The target is a MoaB/Mog domain-containing protein from the TACK group, with the sequence: MSESTRKHKTEAPTKLRFAIFTCSTSRYQQLKERGQVKDVSGDLIESALKNAGHAVSIRKIISDDRIMIEESARHVLGSPDIDAAVFCGGTGITSTDVTIETVTPLLEKTLPGFGETFRRFSYDQIGSASILSRAIAGVAKGKAFFCIPGSPDAVGLCLERLILAEAGHVVKHARE

The starting binder is an antibody Fv: VH: QVQLQESGPGLVAPSQSLSITCTVSGFSLTDYILNWVRQPPGKGLEWLGMIGGGGYTEYNSALKSRLSISKDNSKSQVFLKMNSLHTDDTARYYCARQRGSRLDYWGQGTTVTVSS VL: DIVLTQSPASLSASVGETVTITCRASGNIGINVAWYQQKQGKSPQLLVYYPFILHDGVPSRFSGSGSGTQYSLKINSLQPDDFGSYYCQHRRNFRLTFGGGTKLEIK

The predicted pose of the binder on its target:
Amino acid sequence: MSESTRKHKTEAPTKLRFAIFTCSTSRYQQLKERGQVKDVSGDLIESALKNAGHAVSIRKIISDDRIMIEESARHVLGSPDIDAAVFCGGTGITSTDVTIETVTPLLEKTLPGFGETFRRFSYDQIGSASILSRAIAGVAKGKAFFCIPGSPDAVGLCLERLILAEAGHVVKHARE
Amino acid sequence: QVQLQESGPGLVAPSQSLSITCTVSGFSLTDYILNWVRQPPGKGLEWLGMIGGGGYTEYNSALKSRLSISKDNSKSQVFLKMNSLHTDDTARYYCARQRGSRLDYWGQGTTVTVSS
Amino acid sequence: DIVLTQSPASLSASVGETVTITCRASGNIGINVAWYQQKQGKSPQLLVYYPFILHDGVPSRFSGSGSGTQYSLKINSLQPDDFGSYYCQHRRNFRLTFGGGTKLEIK
């Protein structure tokens, strides 16, 4: 490991300001109809980020709608006080799963290793069923973007093994 | 319907080997991590090890030299082998299915007594 | 390795009381925490995971909380069926660790 690489890792920001978007048509509709909704995966993301010393600046439930997802991503891009965003849900392979397809065109660079590593950790737990799971990461305007599956188990894996370990490093490099 | 059932020898002499079989139904062993956990009489739970859907294994560090976990996916069976038994290995042995970071289904357990 | 210390080791309480059981970790363990109930003579059963998520079928009088190194299981309005032993558990990588247990007895 080079001296420069060691120095960059030790200088990564330890506290980031996150936006969290839960992409779920059913939860969005429940929120609109009842004024409140139980969002277990969003609660888990917020709890894990705060436990690691990060701040959560935005937390919002949106539908599996390309316009809402794009507006949310562009809001993050235009917000100087947000360092990273997590889009949770809408990453499957059905016709209504549009999170990855909506966010990816807005990224300046993608991190293909994020999805590859996610599936490797998933494979170690559940074998070949992991090929159905999609997750991506990338950067734009000095900010990190993560699109992850909506289940609590996938959220737990992505946070523990990927996001909490590397988000500061990703943001630091995106700003260089 | 998810079920797990342990089958073991009951009584085993010290210095011999223990073999326990966990037979599962209602899910595929290729899709889940299976864990072995034991409980000595009147005491707490002790994790022994796991086998993943793809076959990867991990073991309790203190017991690793004496443990082996394997499975037969086609028979829906997971196997625990423990060598060089001591009387301290007397316990109820459980297999349990893992989902994420939690054990959501447990077998009834089988009691193994290590005694002369 | 991470050590989980549960407290109290035993607890006597009456039906209708509220109790809290704690699990302290020797280092930061994050979100990979679960709680189990074991009634006498039975296998453990999952109650709570990812510190605060109730397993399906678990009554809402159970709740989990905590972060960092300290985690708690709270049982509101104890029922006769709640007496037994309780264990916390954490996962790091592929390894599981259990707390020493808390025995909850009827007063």

The site is largely helical. It comprises target V40, D43, L44, S47, A48 and N51, a short stretch from D124 to G127, and P152, D153, G156, L157, L159, E160, R161 and L164. Numbering is sequential along each chain. Antibody residues are marked heavy-chain or light-chain, and unmarked residues belong to the target. Each mutant is compared with the parent, the best design up to that point. All structures and binding changes are computational predictions, not laboratory measurements.

## Heavy-chain I33H

Heavy-chain I33H is predicted to cause a large loss in binding relative to the parent. The CDR-H1 isoleucine packs against target Q125. Histidine replaces this branched aliphatic group with a flat, polar ring that may fit less well, but the mutant cannot be placed reliably on the target, so its contacts are unknown. The starting design remains the parent.

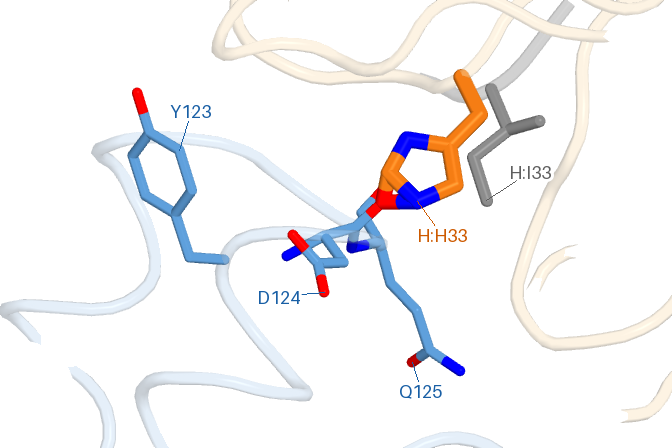
Heavy-chain I33H beside target Y123, D124 and Q125, with the old side chain in gray, the new one in orange and target residues in blue. Here and below, any dashes link polar atoms that lie close in one sampled model; the description keeps to bonds found in a majority of the models.

## Light-chain I31N

Introduced into the parent, light-chain I31N produces a large drop in predicted binding. This CDR-L1 isoleucine rests on target L44 and A48, whose side chains offer no hydrogen-bonding partner to an amide. Loss of hydrophobic packing is a plausible cause, although the modelled complex is too uncertain to show it. The isoleucine is kept.

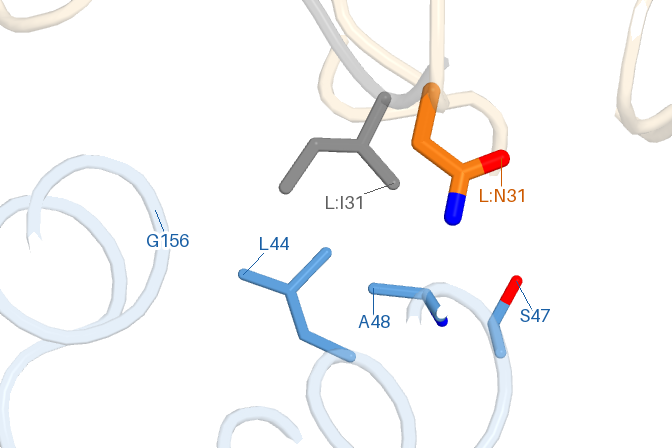
Light-chain I31N, laid onto the earlier design's pose, with target L44, S47, A48 and G156.

## Heavy-chain G100F

Following heavy-chain G100F, predicted binding is greatly enhanced. The CDR-H3 glycine only grazes target D153. Phenylalanine packs against Q125, D153 and L157, and its backbone forms a hydrogen bond with Q125. The ring probably fills space that glycine leaves empty, burying nonpolar surface on L157. Elsewhere, light-chain I53 gains contact with P152, while light-chain F94 loses contact with D124. This mutant becomes the parent.

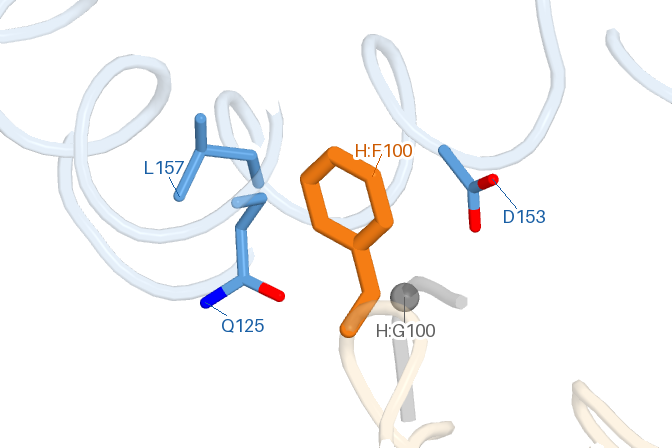
Heavy-chain G100F with target Q125, D153 and L157.

## Light-chain F52Q

Light-chain F52Q is predicted to weaken binding. In the parent, this CDR-L2 phenylalanine lies against target D43 and L44. Glutamine stays in contact with D43 and adds a hydrogen bond to it, but no longer packs on L44. The new polar interaction apparently does not repay the loss of the ring, and the parent is unchanged.

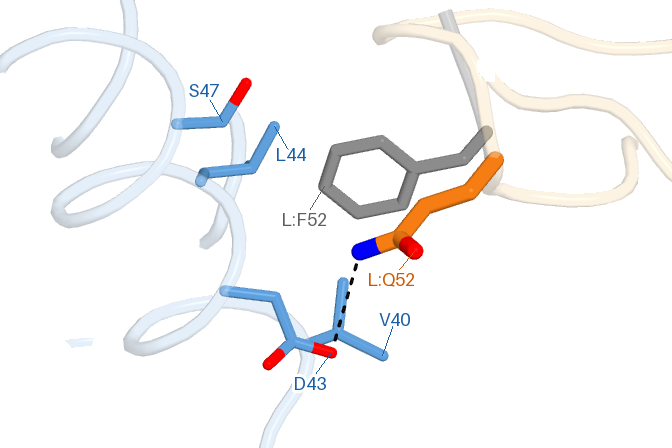
Light-chain F52Q with target V40, D43, L44 and S47.

## Light-chain F52Y

For light-chain F52Y, the prediction is weaker binding. Tyrosine preserves the phenylalanine's contact with target L44 but not the one with D43. The added hydroxyl may shift the ring, or be costly to take out of water without a partner. An aromatic side chain alone therefore seems insufficient here, and phenylalanine is retained.

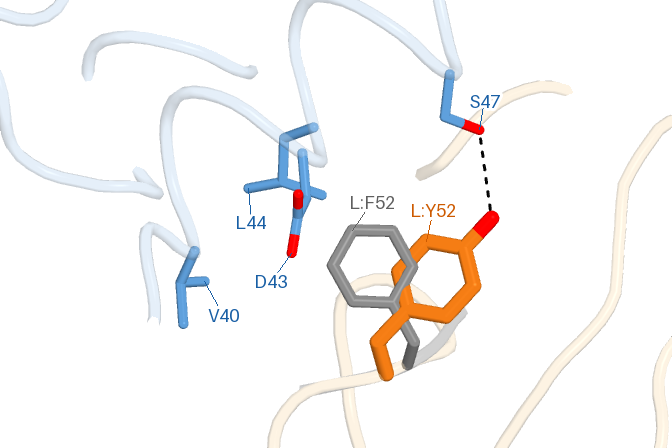
Light-chain F52Y with target V40, D43, L44 and S47.

## Light-chain I31N in the G100F parent

When light-chain I31N is examined alongside heavy-chain F100, the result is a large predicted loss in binding. The isoleucine in this parent packs on target L44, A48 and G156. Asparagine still touches L44 and forms hydrogen bonds to its backbone and to S47, but gives up A48 and G156. These bonds appear to be a poor exchange for covering a nonpolar patch. The substitution is not kept.

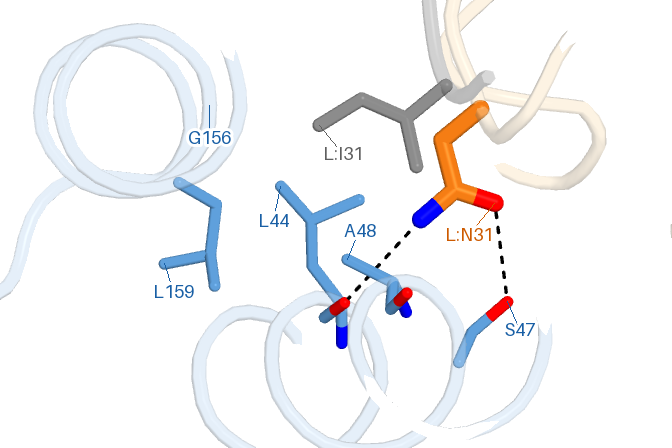
Light-chain I31N with target L44, S47, A48, G156 and L159.

## Light-chain F52N

Light-chain F52N produces a large loss in computed binding. The phenylalanine's packing on target D43 and L44 has no dependable counterpart for comparison, because the mutant's position on the target is uncertain. Asparagine is shorter than glutamine and similarly polar, so it is probably also ill suited to covering L44. The parent stands.

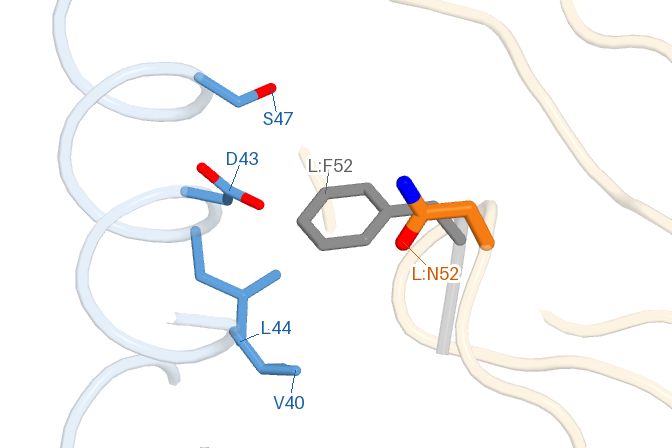
Light-chain F52N with target V40, D43, L44 and S47.

## Light-chain I31F

After light-chain I31F, modelled binding is enhanced. Phenylalanine keeps the isoleucine's contacts with target L44, A48 and G156 and extends to L159 and E160, spanning the two helical segments. Together with the asparagine mutants, this suggests a hydrophobic patch with more room than isoleucine fills. The mutant, carrying heavy-chain F100 and light-chain F31, becomes the parent.

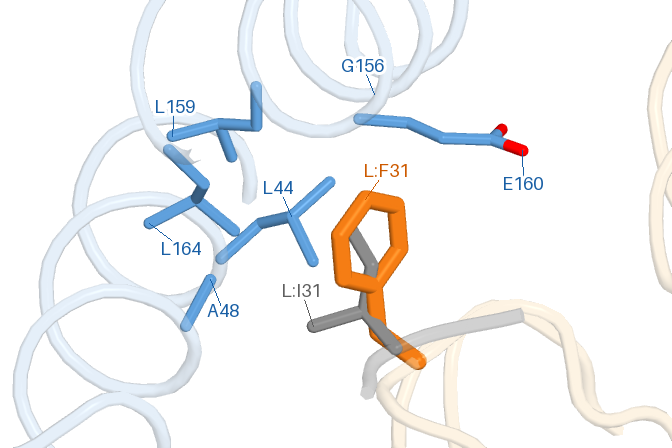
Light-chain I31F with target L44, A48, G156, L159, E160 and L164.

## Heavy-chain S101K

Heavy-chain S101K is predicted to weaken binding. The CDR-H3 serine makes no consistent contact with the target. Lysine reaches target E160 and forms a salt bridge, but the existing bridge between light-chain R91 and E160 disappears. The two basic side chains may compete for the same carboxylate, so that the lysine displaces an interaction instead of adding one. Serine is retained.

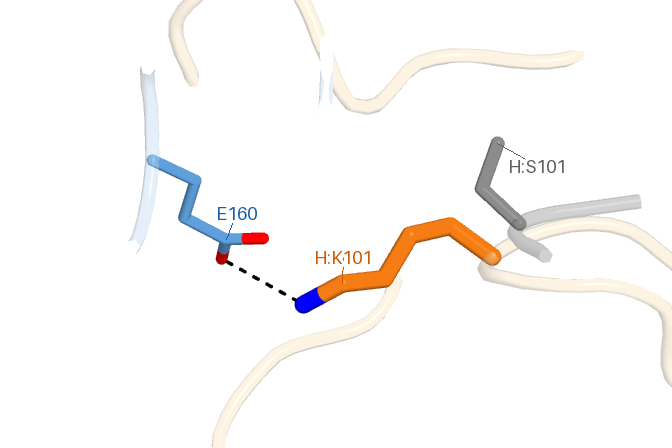
Heavy-chain S101K with target E160.

## Light-chain F52Q in the G100F/I31F parent

For light-chain F52Q in the current parent, the predicted outcome is much weaker binding. Where phenylalanine packs on target D43 and L44, glutamine now only brushes D43, without the hydrogen bond modelled earlier. The larger ring at neighboring light-chain position 31 evidently does not make this phenylalanine dispensable, and it stays.

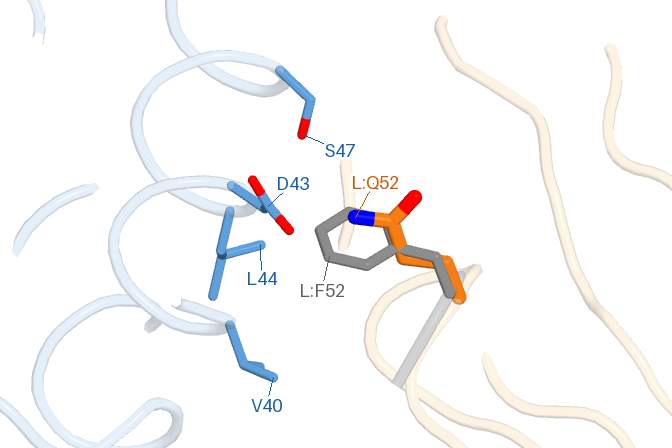
Light-chain F52Q with target V40, D43, L44 and S47.

## Light-chain G30L

Light-chain G30L results in a large predicted loss of binding. The CDR-L1 glycine makes only marginal contact with target N51, and the mutant yields no trustworthy binding geometry. Leucine may crowd the target, or the loop may need a backbone conformation that favors glycine; the contacts cannot distinguish these possibilities. The glycine remains.

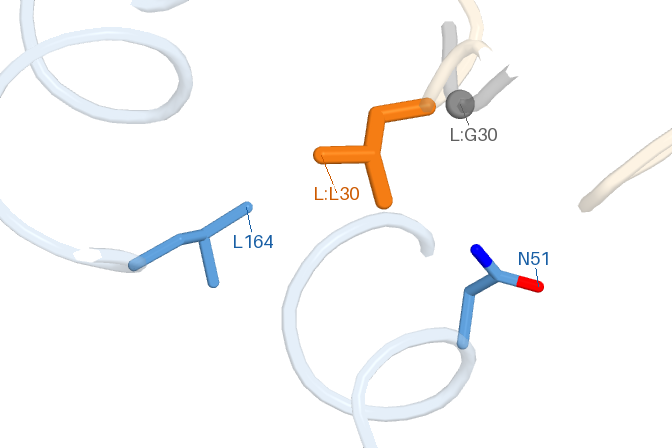
Light-chain G30L with target N51 and L164.

## Heavy-chain I33H in the G100F/I31F parent

Introduced into the current parent, heavy-chain I33H lowers predicted binding. The loss is smaller than in the starting design, and this time the complex can be modelled. Isoleucine and histidine both sit at the fringe of target D124 and Q125, so the contacts do not explain the difference. The substitution is not carried forward.

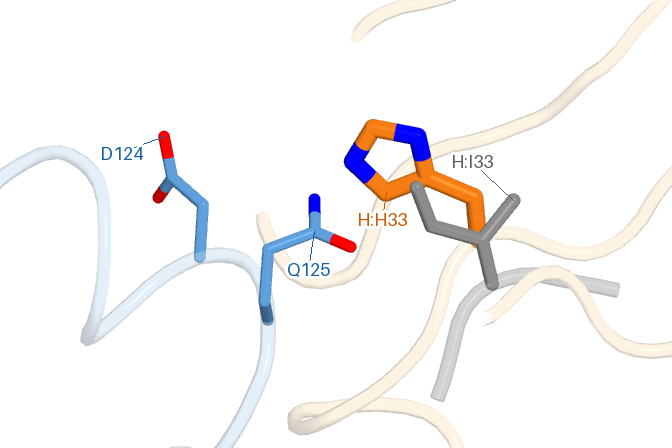
Heavy-chain I33H with target D124 and Q125.

## Light-chain R91P

Following light-chain R91P, computed binding is sharply reduced. The CDR-L3 arginine forms a salt bridge with target E160, despite lying near the like charge of R161. Proline removes that possible repulsion but also the bridge, and scarcely reaches E160.

Packing is lost elsewhere too: heavy-chain F100 with I126, light-chain Y50 with D153, and light-chain I53 with P152. The lost charge pair and proline's constraint on the backbone could both contribute to this wider loosening. Arginine is kept.

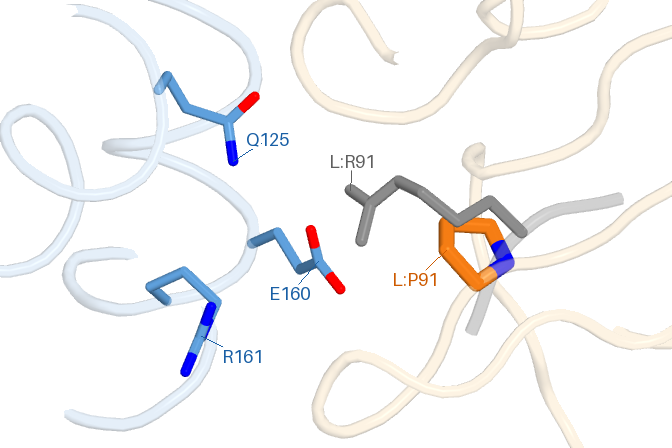
Light-chain R91P with target Q125, E160 and R161.

## Heavy-chain I33Y

Heavy-chain I33Y is predicted to weaken binding. Tyrosine packs against target D124, which the isoleucine, like Q125, touches only lightly, but heavy-chain F100 loses its contact with I126. The tyrosine may disturb the seating of CDR-H3. Since histidine is also disfavored, this position may suit a compact aliphatic side chain better than a ring. The parent is unchanged.

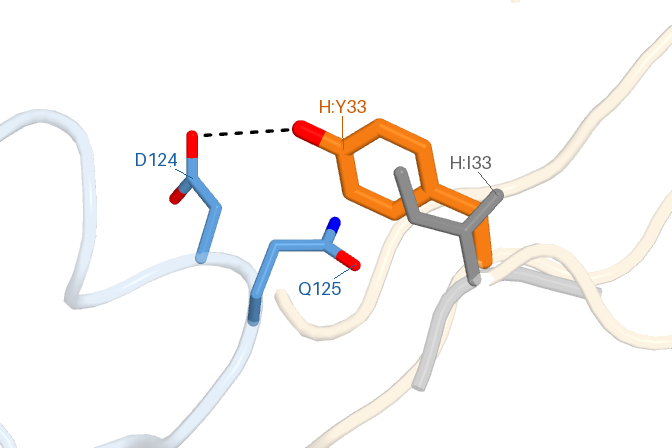
Heavy-chain I33Y with target D124 and Q125.

## Heavy-chain R102K

For heavy-chain R102K, the prediction is weaker binding. Both arginine and lysine at this CDR-H3 position form a salt bridge with target D153. In the mutant, however, light-chain Y50 loses its hydrogen bond to D153 while gaining contact with G156. Arginine's planar guanidinium group may organize the interactions around the aspartate in a way that lysine's amine cannot, so matching the charge appears insufficient. Arginine is retained.

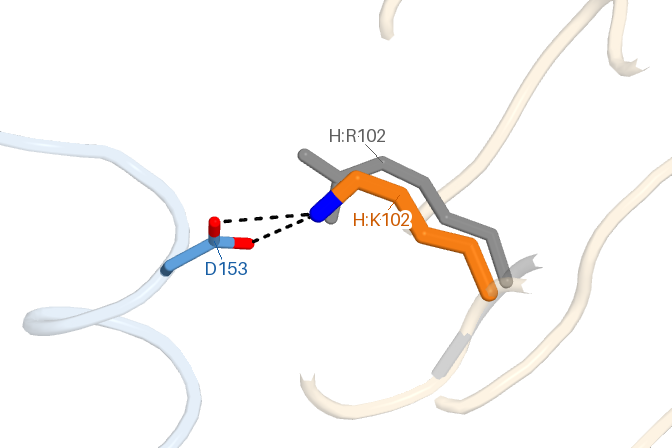
Heavy-chain R102K with target D153.

## Light-chain R92S

With light-chain R92S, predicted binding is about equal to that of the parent. Neither residue at this CDR-L3 position maintains contact with the target. A backbone hydrogen bond appears between light-chain I29 and target N51 without evident benefit. Unlike the adjacent light-chain R91, this arginine seems to contribute little to the interface. The parent is not replaced.

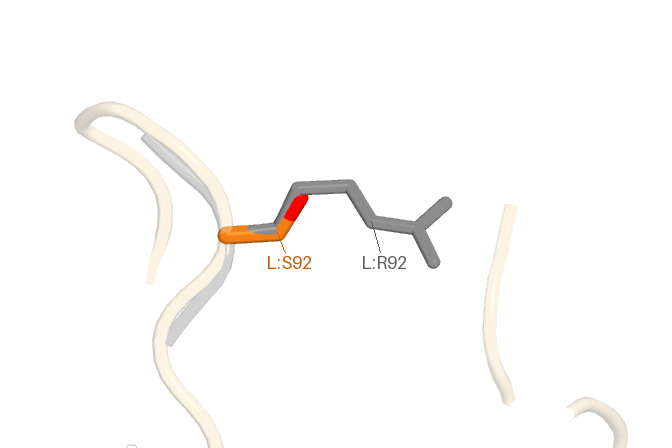
Light-chain R92S, with no target residue close enough to be drawn.

## Light-chain F52W

Light-chain F52W produces a loss in predicted binding. Tryptophan keeps the phenylalanine's contacts with target D43 and L44 and adds S47, yet heavy-chain F100 again loses I126. The bulkier ring may shift the antibody enough to loosen packing on the other side of the site. Both smaller polar and larger aromatic replacements thus fare worse than phenylalanine, which is retained.

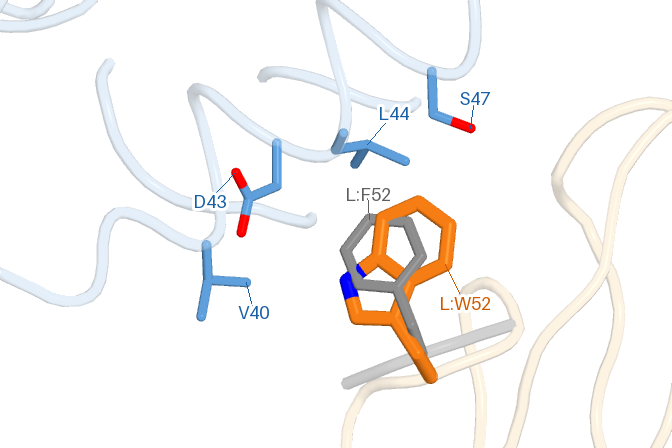
Light-chain F52W with target V40, D43, L44 and S47.

## Final design and requirements of the site

The best design carries heavy-chain G100F and light-chain I31F: VH: QVQLQESGPGLVAPSQSLSITCTVSGFSLTDYILNWVRQPPGKGLEWLGMIGGGGYTEYNSALKSRLSISKDNSKSQVFLKMNSLHTDDTARYYCARQRFSRLDYWGQGTTVTVSS VL: DIVLTQSPASLSASVGETVTITCRASGNIGFNVAWYQQKQGKSPQLLVYYPFILHDGVPSRFSGSGSGTQYSLKINSLQPDDFGSYYCQHRRNFRLTFGGGTKLEIK

Its interface is modelled with confidence, and its predicted binding is much stronger than that of the starting design.

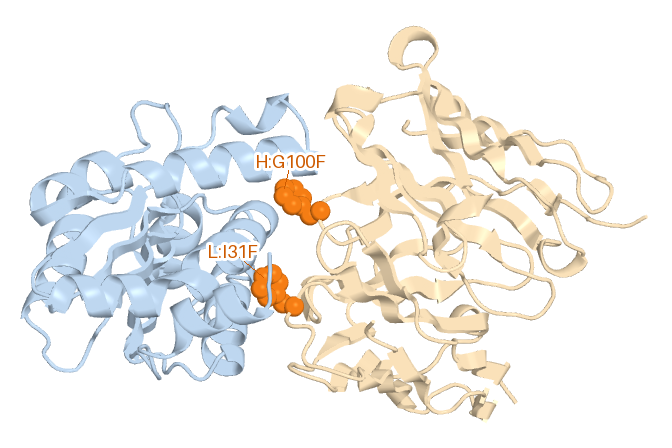
The final complex, with the target in pale blue, the binder in pale orange and side chains that differ from the start as orange spheres.

The predictions favor phenylalanine at three positions. Heavy-chain F100 covers target Q125, I126, D153 and L157; light-chain F31 spans L44, A48, G156, L159 and E160; and light-chain F52 rests on D43 and L44. At light-chain position 52 the preference is narrow, with even tyrosine and tryptophan disfavored.

Around this packing, the models favor keeping the partners of two target carboxylates. D153 pairs with heavy-chain R99 and R102 and hydrogen-bonds to light-chain Y50, with arginine preferred to lysine at heavy-chain position 102. E160 pairs with light-chain R91 and hydrogen-bonds to light-chain N32. Light-chain I53 against V40 and P152, and light-chain framework residues S67 and G68 against N51, complete the interface. Of these, only the heavy-chain R102 and light-chain R91 positions are tested by substitution.

The predictions argue against amide side chains over the L44 patch, even when they form hydrogen bonds, and against a lysine that competes for E160. They also disfavor proline at light-chain position 91, leucine at light-chain position 30, and histidine or tyrosine at heavy-chain position 33. New contacts are favored where they extend nonpolar packing while leaving the principal interactions in place.